Side-chain swaps in a minibinder for phosphatidylethanolamine binding protein 4

The starting design is a 72-residue minibinder that lays its strands against those of phosphatidylethanolamine binding protein 4 from Clupeocephala. Every structure and binding outcome here is a computer prediction, not a measurement.

Target sequence: MCSRNNSICSHNSLTFRDRQNEDFPAIKPPSQRPITKKTYVLVMVDPDAPSRSKQTSAYWRHWLVVDIQGSALKKGQIEGTSLTDYNPPTPPQKSGFHRYQFMLFEQPPGTPVSLTNKEKASRGKWDFQAFITRFDLGEPVATLQFLTQNYKD

Starting binder: SVIFNIPLPDLRIAVRLNDDNNVEFEILHIIDGRPLLFPGRVPMDDDGRASASITRPDGRLASVDISFRPPQ

Computed backbone of the complex, before any changes:
Amino acid sequence: MCSRNNSICSHNSLTFRDRQNEDFPAIKPPSQRPITKKTYVLVMVDPDAPSRSKQTSAYWRHWLVVDIQGSALKKGQIEGTSLTDYNPPTPPQKSGFHRYQFMLFEQPPGTPVSLTNKEKASRGKWDFQAFITRFDLGEPVATLQFLTQNYKD
Amino acid sequence: SVIFNIPLPDLRIAVRLNDDNNVEFEILHIIDGRPLLFPGRVPMDDDGRASASITRPDGRLASVDISFRPPQ
Repeated sequence: MCSRNNSICSHNSLTFRDRQNEDFPAIKPPSQRPITKKTYVLVMVDPDAPSRSKQTSAYWRHWLVVDIQGSALKKGQIEGTSLTDYNPPTPPQKSGFHRYQFMLFEQPPGTPVSLTNKEKASRGKWDFQAFITRFDLGEPVATLQFLTQNYKD
Repeated sequence: SVIFNIPLPDLRIAVRLNDDNNVEFEILHIIDGRPLLFPGRVPMDDDGRASASITRPDGRLASVDISFRPPQ
């Protein structure tokens, strides 16, 4: 449990803190429409594939769910269409810390979201920015990343 | 209120924003049947960002970065 007196937050954090990816996107405020009237895209990626030091398969697309119903999301449920089935985060031994990045986007109304045949063929080397641009997703409304490594390391 | 909820069998992430403007999170990550749990509680800044470095029960470090702006 993190606490201020003897916590990892105060003692194990470097002065600059572990600076995350500069490319991790800024967020935007949610649009004015009620959440129950919106659909969403959830993206899970790892830029550190196969390792933090050698990112030759970045971005690795771990999960992509589109048409997520806002009413379900409000209840903590992901109900949508899986364009990339969930691939668990299993960082290889001696590959360093991986950043597992989640981004939630509001889906513009009337914009069907799909993958190209090239994107369907591989999770790796995914041009995530091109995907965002193609469907005019803009900046996400919420993001999370957590860093972890192989448990034997 | 719930900011993020990822309800996968091997990866459960729950993030809530409390009334005191603290973000409370819990990440359960199961690898090879080994559960790794790392909870945390950190204040959210004025830009809607919260981050923490934590020691998991197994002694390994982890960190979490969260960004969220509440609806107007």

The binder's sixth strand pairs with a target strand, with Ser63, Asp65 and Ser67 making backbone hydrogen bonds to target Leu147, Gln145 and Thr143. Binder Phe4, Ile6, Leu8, Leu11, Ile13 and Ile27 cover a hydrophobic surface that includes target Trp63, Phe102, Leu144 and Phe146. Binder Asn5, Asp10, His29, Arg34 and Arg60 reach the target's loops. Each trial alters the current lead, the best design so far, beginning with this one.

Trial 1. When you put p.Asp10Thr into the binder, predicted affinity falls. The binder's loop aspartate hydrogen-bonds to target Tyr86 and rests against Pro88, whereas threonine only grazes them. Binder Leu11 and His29 also lose hold of target Pro89, suggesting that the aspartate helps seat this whole edge.

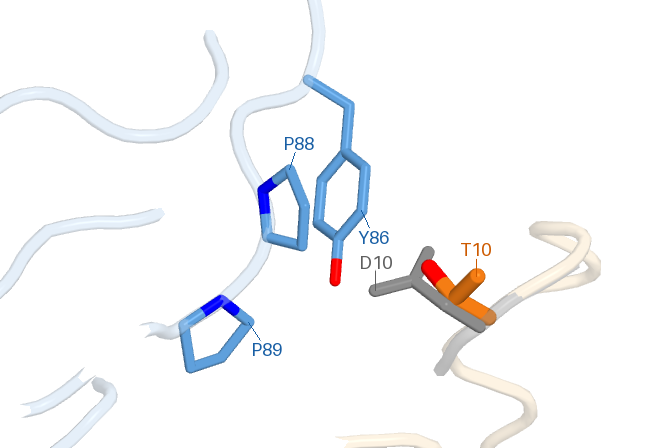
Binder p.Asp10Thr near target Tyr86, Pro88 and Pro89, with the old side chain gray, the new one orange and target residues blue. In every panel, a dashed line is a polar contact in that particular model; the discussion ignores those that don't recur across predictions.

Trial 2. In a word, the prediction for p.Asp65Val is worse. Valine keeps the backbone pairing with target Gln145, but the binder moves, gaining contacts with target Leu42 and Leu147 while losing some with Pro89 and Tyr151. The cost may lie in those distant losses.

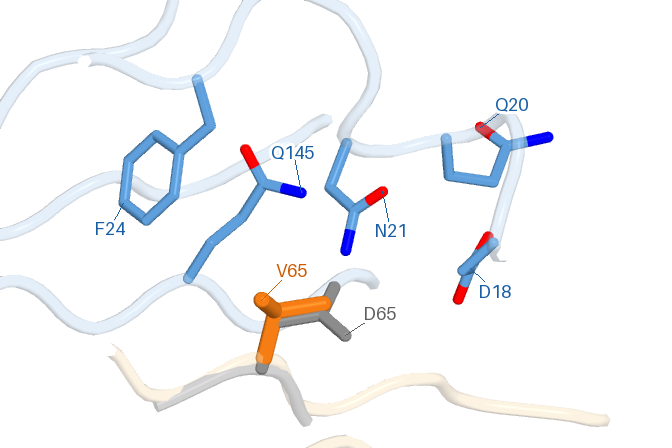
Binder p.Asp65Val with target Gln20, Phe24 and Gln145.

Trial 3. The swap p.Asp10Val is expected to weaken binding sharply. No reliable placement of the binder emerges, so there are no new contacts to read. Valine's side chain cannot hydrogen-bond to target Tyr86, a plausible reason for the drop.

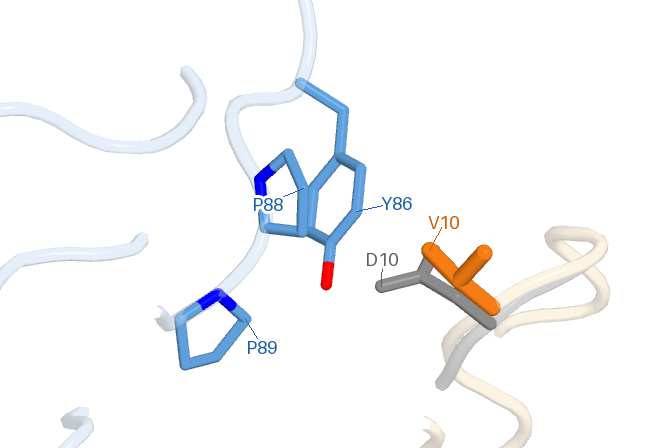
Binder p.Asp10Val with target Tyr86, Pro88 and Pro89.

Trial 4. Modelled binding after p.Val15Tyr: greatly reduced. Valine on the second strand only brushes target Leu144, while tyrosine presses against it and the binder repositions. The contacts show no obvious penalty, though the ring may be too bulky for the original fit.

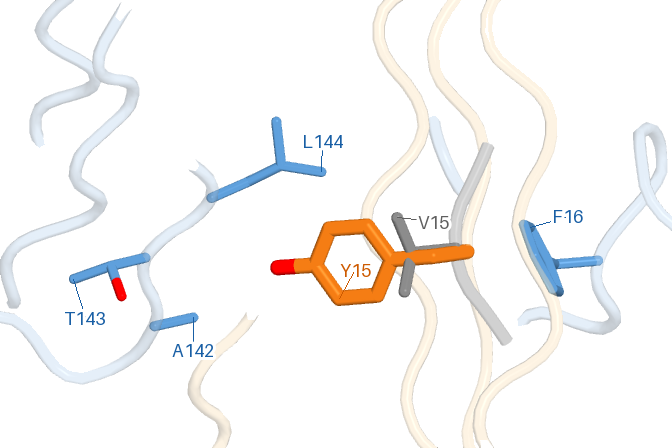
Binder p.Val15Tyr near target Phe16 and Leu144, with the old binder overlaid on the new pose.

Trial 5. Carrying p.Phe4Thr, the binder is predicted to attach much less firmly. The first-strand phenylalanine nestles among target Phe102, Ala142 and Leu144, but threonine scarcely reaches Leu144. A small polar side chain probably leaves this greasy patch poorly covered.

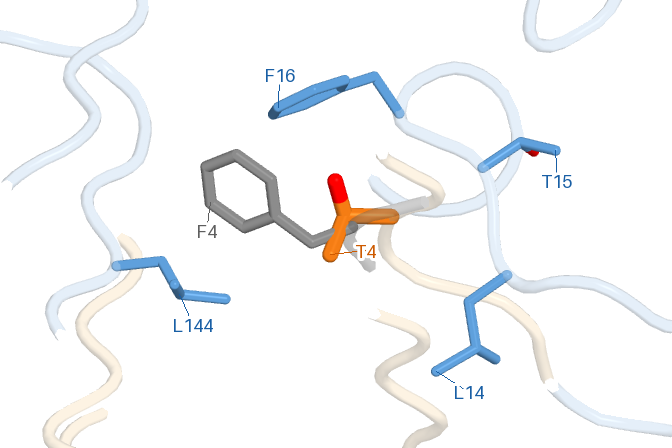
Binder p.Phe4Thr near target Leu14, Phe16 and Leu144, with the old binder overlaid on the new pose.

Trial 6. When you introduce p.Leu8Lys + p.Ala52Lys, computed affinity falls. Lysine 8 still lies against target Trp63 and Tyr86, and binder position 52, on the fifth strand, has no lasting target contact before or after. Those rings may prefer leucine to a charged neighbor, but the swaps' effects cannot be separated.

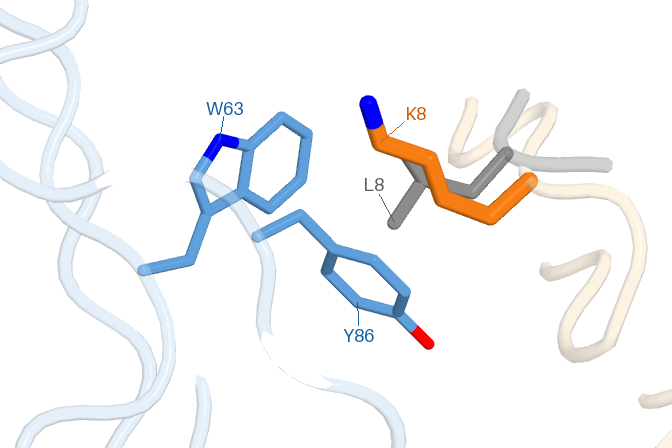
Binder p.Leu8Lys beside target Trp63 and Tyr86.

Trial 7. Summed up briefly, the forecast for p.His29Asn + p.Pro39Glu is much worse. The third-strand histidine leans on target Pro89 and hydrogen-bonds to its backbone, while asparagine keeps only a glancing touch. Neither residue at binder position 39 steadily meets the target, although replacing a proline could affect the binder's own shape.

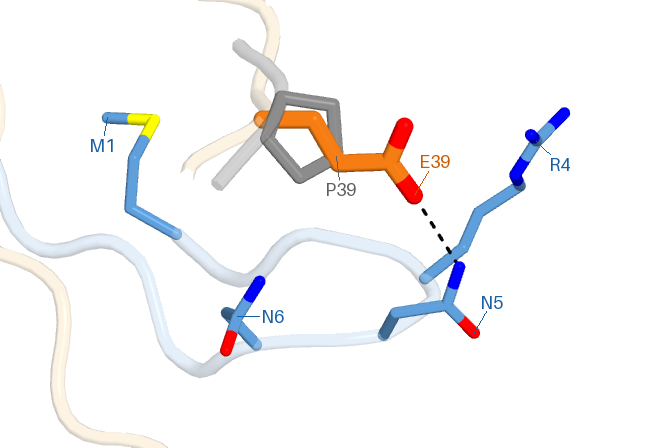
Binder p.Pro39Glu with target Met1, Arg4, Asn5 and Asn6.

Trial 8. The swap p.Ile27Leu is expected to weaken binding. Both isomers reach target Phe146 from the third strand, but with leucine the binder resettles and its His29 loses the hydrogen bond to target Pro89. Side-chain shape seems to matter here, beyond greasiness alone.

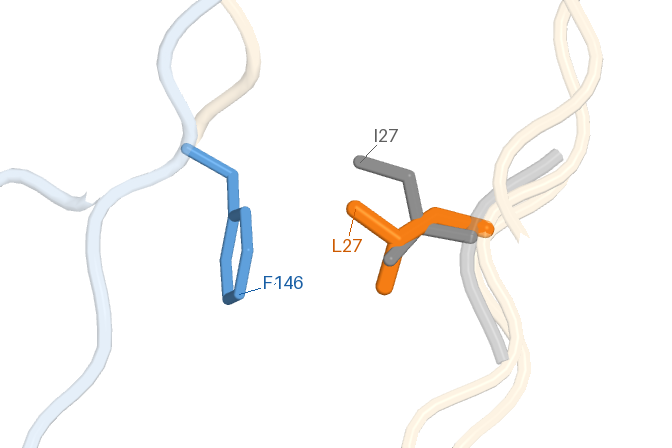
Binder p.Ile27Leu beside target Phe146.

Trial 9. Predicted binding after p.Arg34Met + p.Asp65Gly: reduced. Methionine gives up the fourth-strand arginine's contact with target Tyr151, and glycine loses the backbone pairing with target Gln145. Glycine's flexibility generally suits strands poorly, but either swap could be responsible.

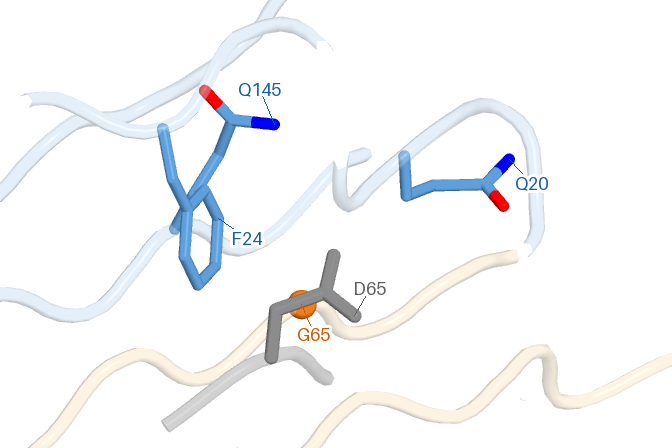
Binder p.Asp65Gly with target Gln20, Phe24 and Gln145.

Trial 10. With p.Asn5Asp, the binder is modelled as holding less firmly. The first-strand residue stays against target Gly76 but no longer hydrogen-bonds to its backbone. Asparagine's amide can donate a hydrogen bond and aspartate's carboxylate cannot, which likely explains the loss.

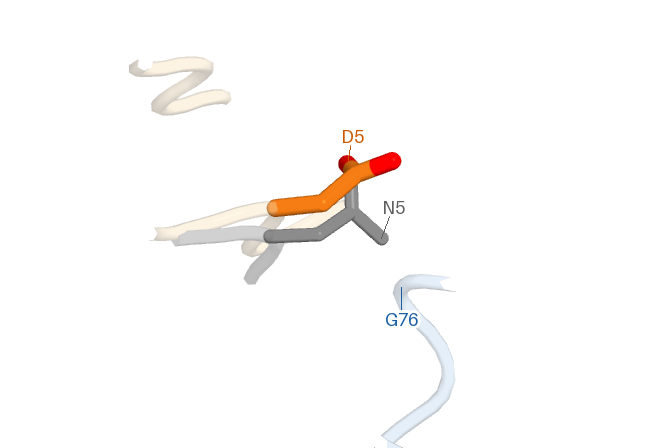
Binder p.Asn5Asp beside target Gly76.

Trial 11. When you put in p.Asp10Phe + p.Pro71Trp, predicted affinity plunges. The original loop residues meet target Tyr86 and Pro88 (the aspartate) and target Pro30 (the proline), but the variant finds no dependable docking position. That fits the earlier losses at binder position 10, though tryptophan may contribute.

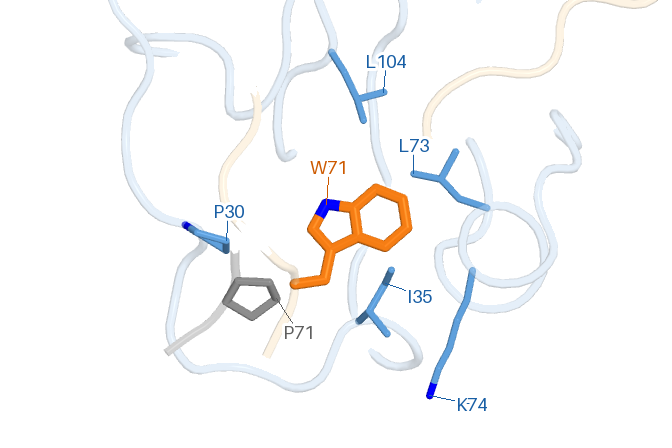
Binder p.Pro71Trp with target Pro30, Ile35, Leu73 and Leu104.

Trial 12. In a word, the prediction for p.Ala62Met is better. The sixth-strand alanine skims target Leu147, and methionine lightly reaches Thr148 too. The gain may be indirect, since the binder adjusts to bring its Leu61 onto target Phe97 and its Val64 onto target Phe146. This variant becomes the current lead.

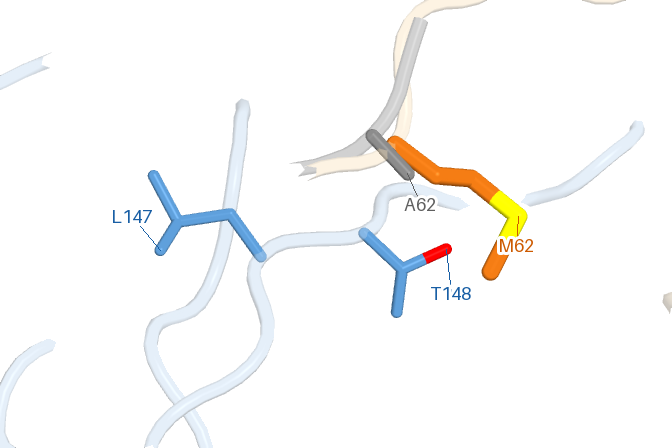
Binder p.Ala62Met beside target Leu147 and Thr148.

Trial 13. The pair p.Leu11Tyr + p.Asp65Gln is expected to weaken binding severely. Tyrosine keeps the second-strand leucine's contacts with target Pro89 and Phe146 but loses Phe102. Glutamine retains the hydrogen bonds to target Gln145 while fitting less snugly. Nearby contacts with target Pro88, Pro89 and Phe146 also slip, perhaps from crowding by tyrosine, though neither swap is tested alone.

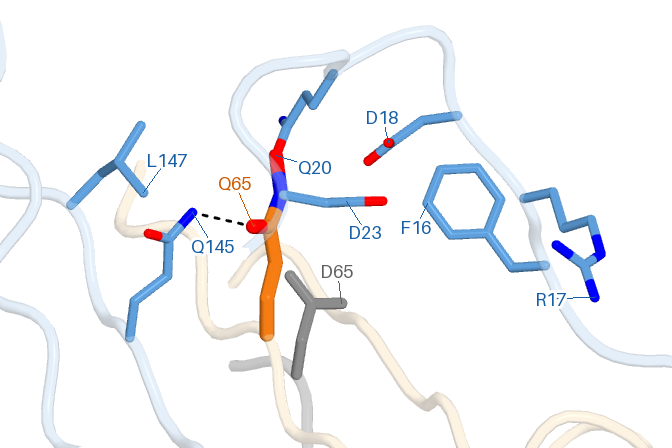
Binder p.Asp65Gln with target Arg17, Gln145 and Leu147.

Trial 14. Computed binding after p.Arg69Thr: reduced. The sixth-strand arginine lies against target Ile27, whereas threonine hydrogen-bonds to the backbone of target Lys28 and meets Pro29 and Pro30. Binder Arg60, Leu61 and Pro71 lose contacts, which may outweigh the local gains.

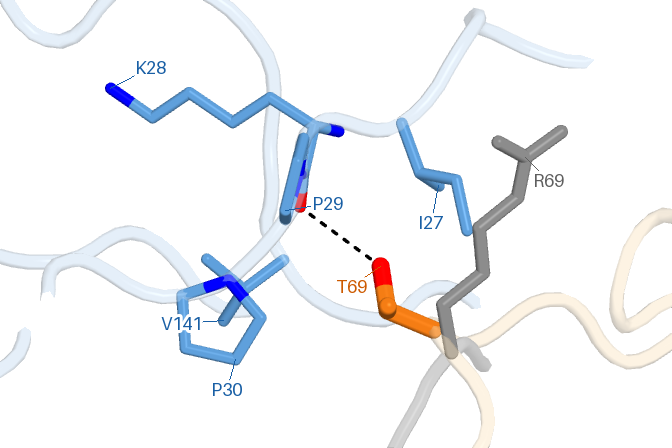
Binder p.Arg69Thr with target Ile27, Lys28, Pro29 and Pro30.

Trial 15. Carrying p.Phe68Tyr, the binder is predicted to attach more firmly. Either ring only grazes target Val141 and Ala142, but neighboring binder Arg69 now pairs its backbone with target Val141. Longer strand pairing may be the benefit, despite lost contacts with target Ile27. The swap joins Met62 in the current lead.

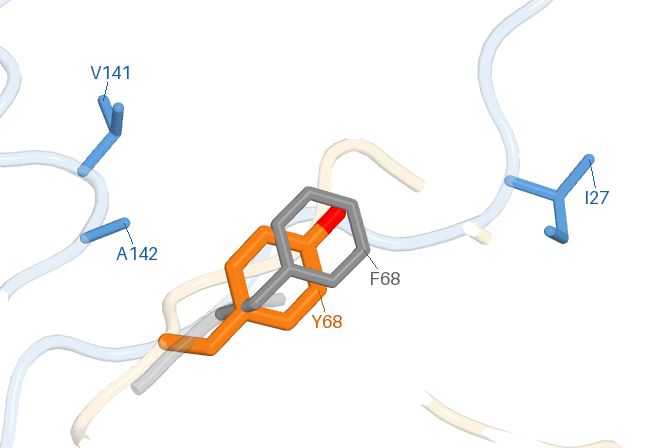
Binder p.Phe68Tyr near target Ile27, Val141 and Ala142.

Trial 16. When you add p.Val15Ala + p.Arg60Lys, modelled affinity rises. Alanine, like valine, hardly meets target Leu144. On the sixth strand, lysine trades arginine's hold on target Tyr151 for contacts with Gln149 and Asp153, including a hydrogen bond to the latter's backbone. Its positive charge may suit that acidic chain end, but neither swap can claim the credit alone. Both enter the current lead, even though the pairing with target Val141 disappears.

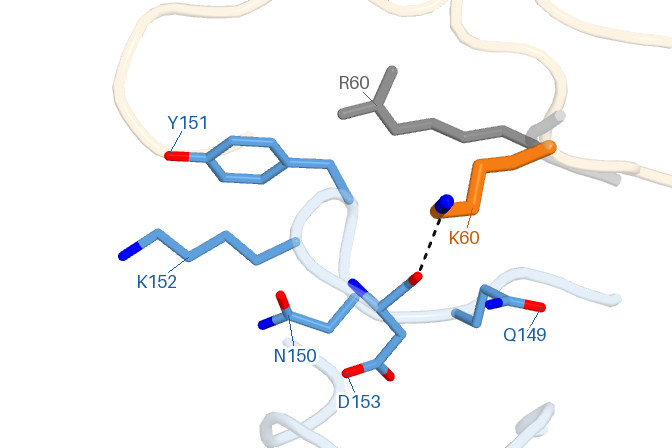
Binder p.Arg60Lys with target Gln149, Tyr151 and Asp153.

Trial 17. The one-word forecast for p.Ile27Tyr + p.Tyr68Arg is worse. The new tyrosine still meets target Phe146, and arginine sits more closely against target Ala142 than the old ring. However, binder Leu11 and His29 lose interactions with target Pro89, and binder Arg34 loses a hydrogen bond to target Tyr151. This partly echoes p.Ile27Leu, though either swap may be at fault.

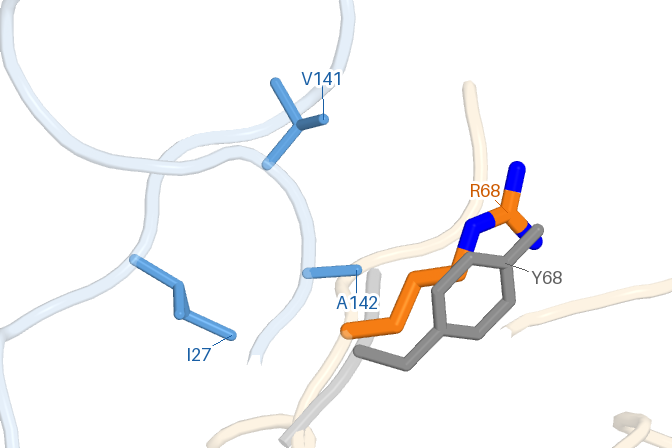
Binder p.Tyr68Arg near target Ile27, Val141 and Ala142.

The top-ranked variant comes from trial 16. It carries p.Val15Ala + p.Arg60Lys + p.Ala62Met + p.Phe68Tyr and is predicted to bind far better than the start, with a confidently modelled interface.

Final binder: SVIFNIPLPDLRIAARLNDDNNVEFEILHIIDGRPLLFPGRVPMDDDGRASASITRPDGKLMSVDISYRPPQ

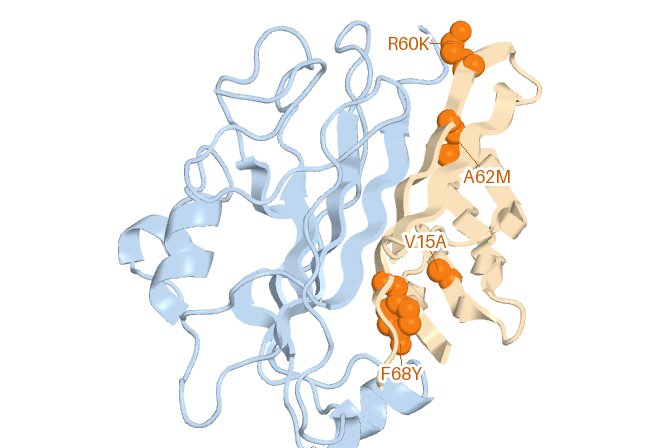
The final complex, with the target pale blue, the binder pale orange and side chains that differ from the start as orange spheres.

So what does this target want? The predictions favor a binder that pairs its backbone with target Thr143, Gln145 and Leu147 and covers the adjoining hydrophobic face with well-fitted side chains: phenylalanine at binder position 4, isoleucine at 27 and probably leucines at 8 and 11. Around the rim, they favor specific hydrogen-bonding partners, with binder Asn5 for the backbone of target Gly76, binder Asp10 for target Tyr86 and binder His29 for the backbone of target Pro89.

Along the binder's sixth strand, the predictions prefer Met62, Asp65, Tyr68 and Arg69, while Lys60 and the small Ala15 are supported only as a pair. They argue against replacing binder Asp10, shrinking Phe4, making position 5 acidic or putting a bulky ring at 15. Many lower-ranked variants keep their local contacts yet loosen the hold on target Pro89, so that loop is worth checking after any swap.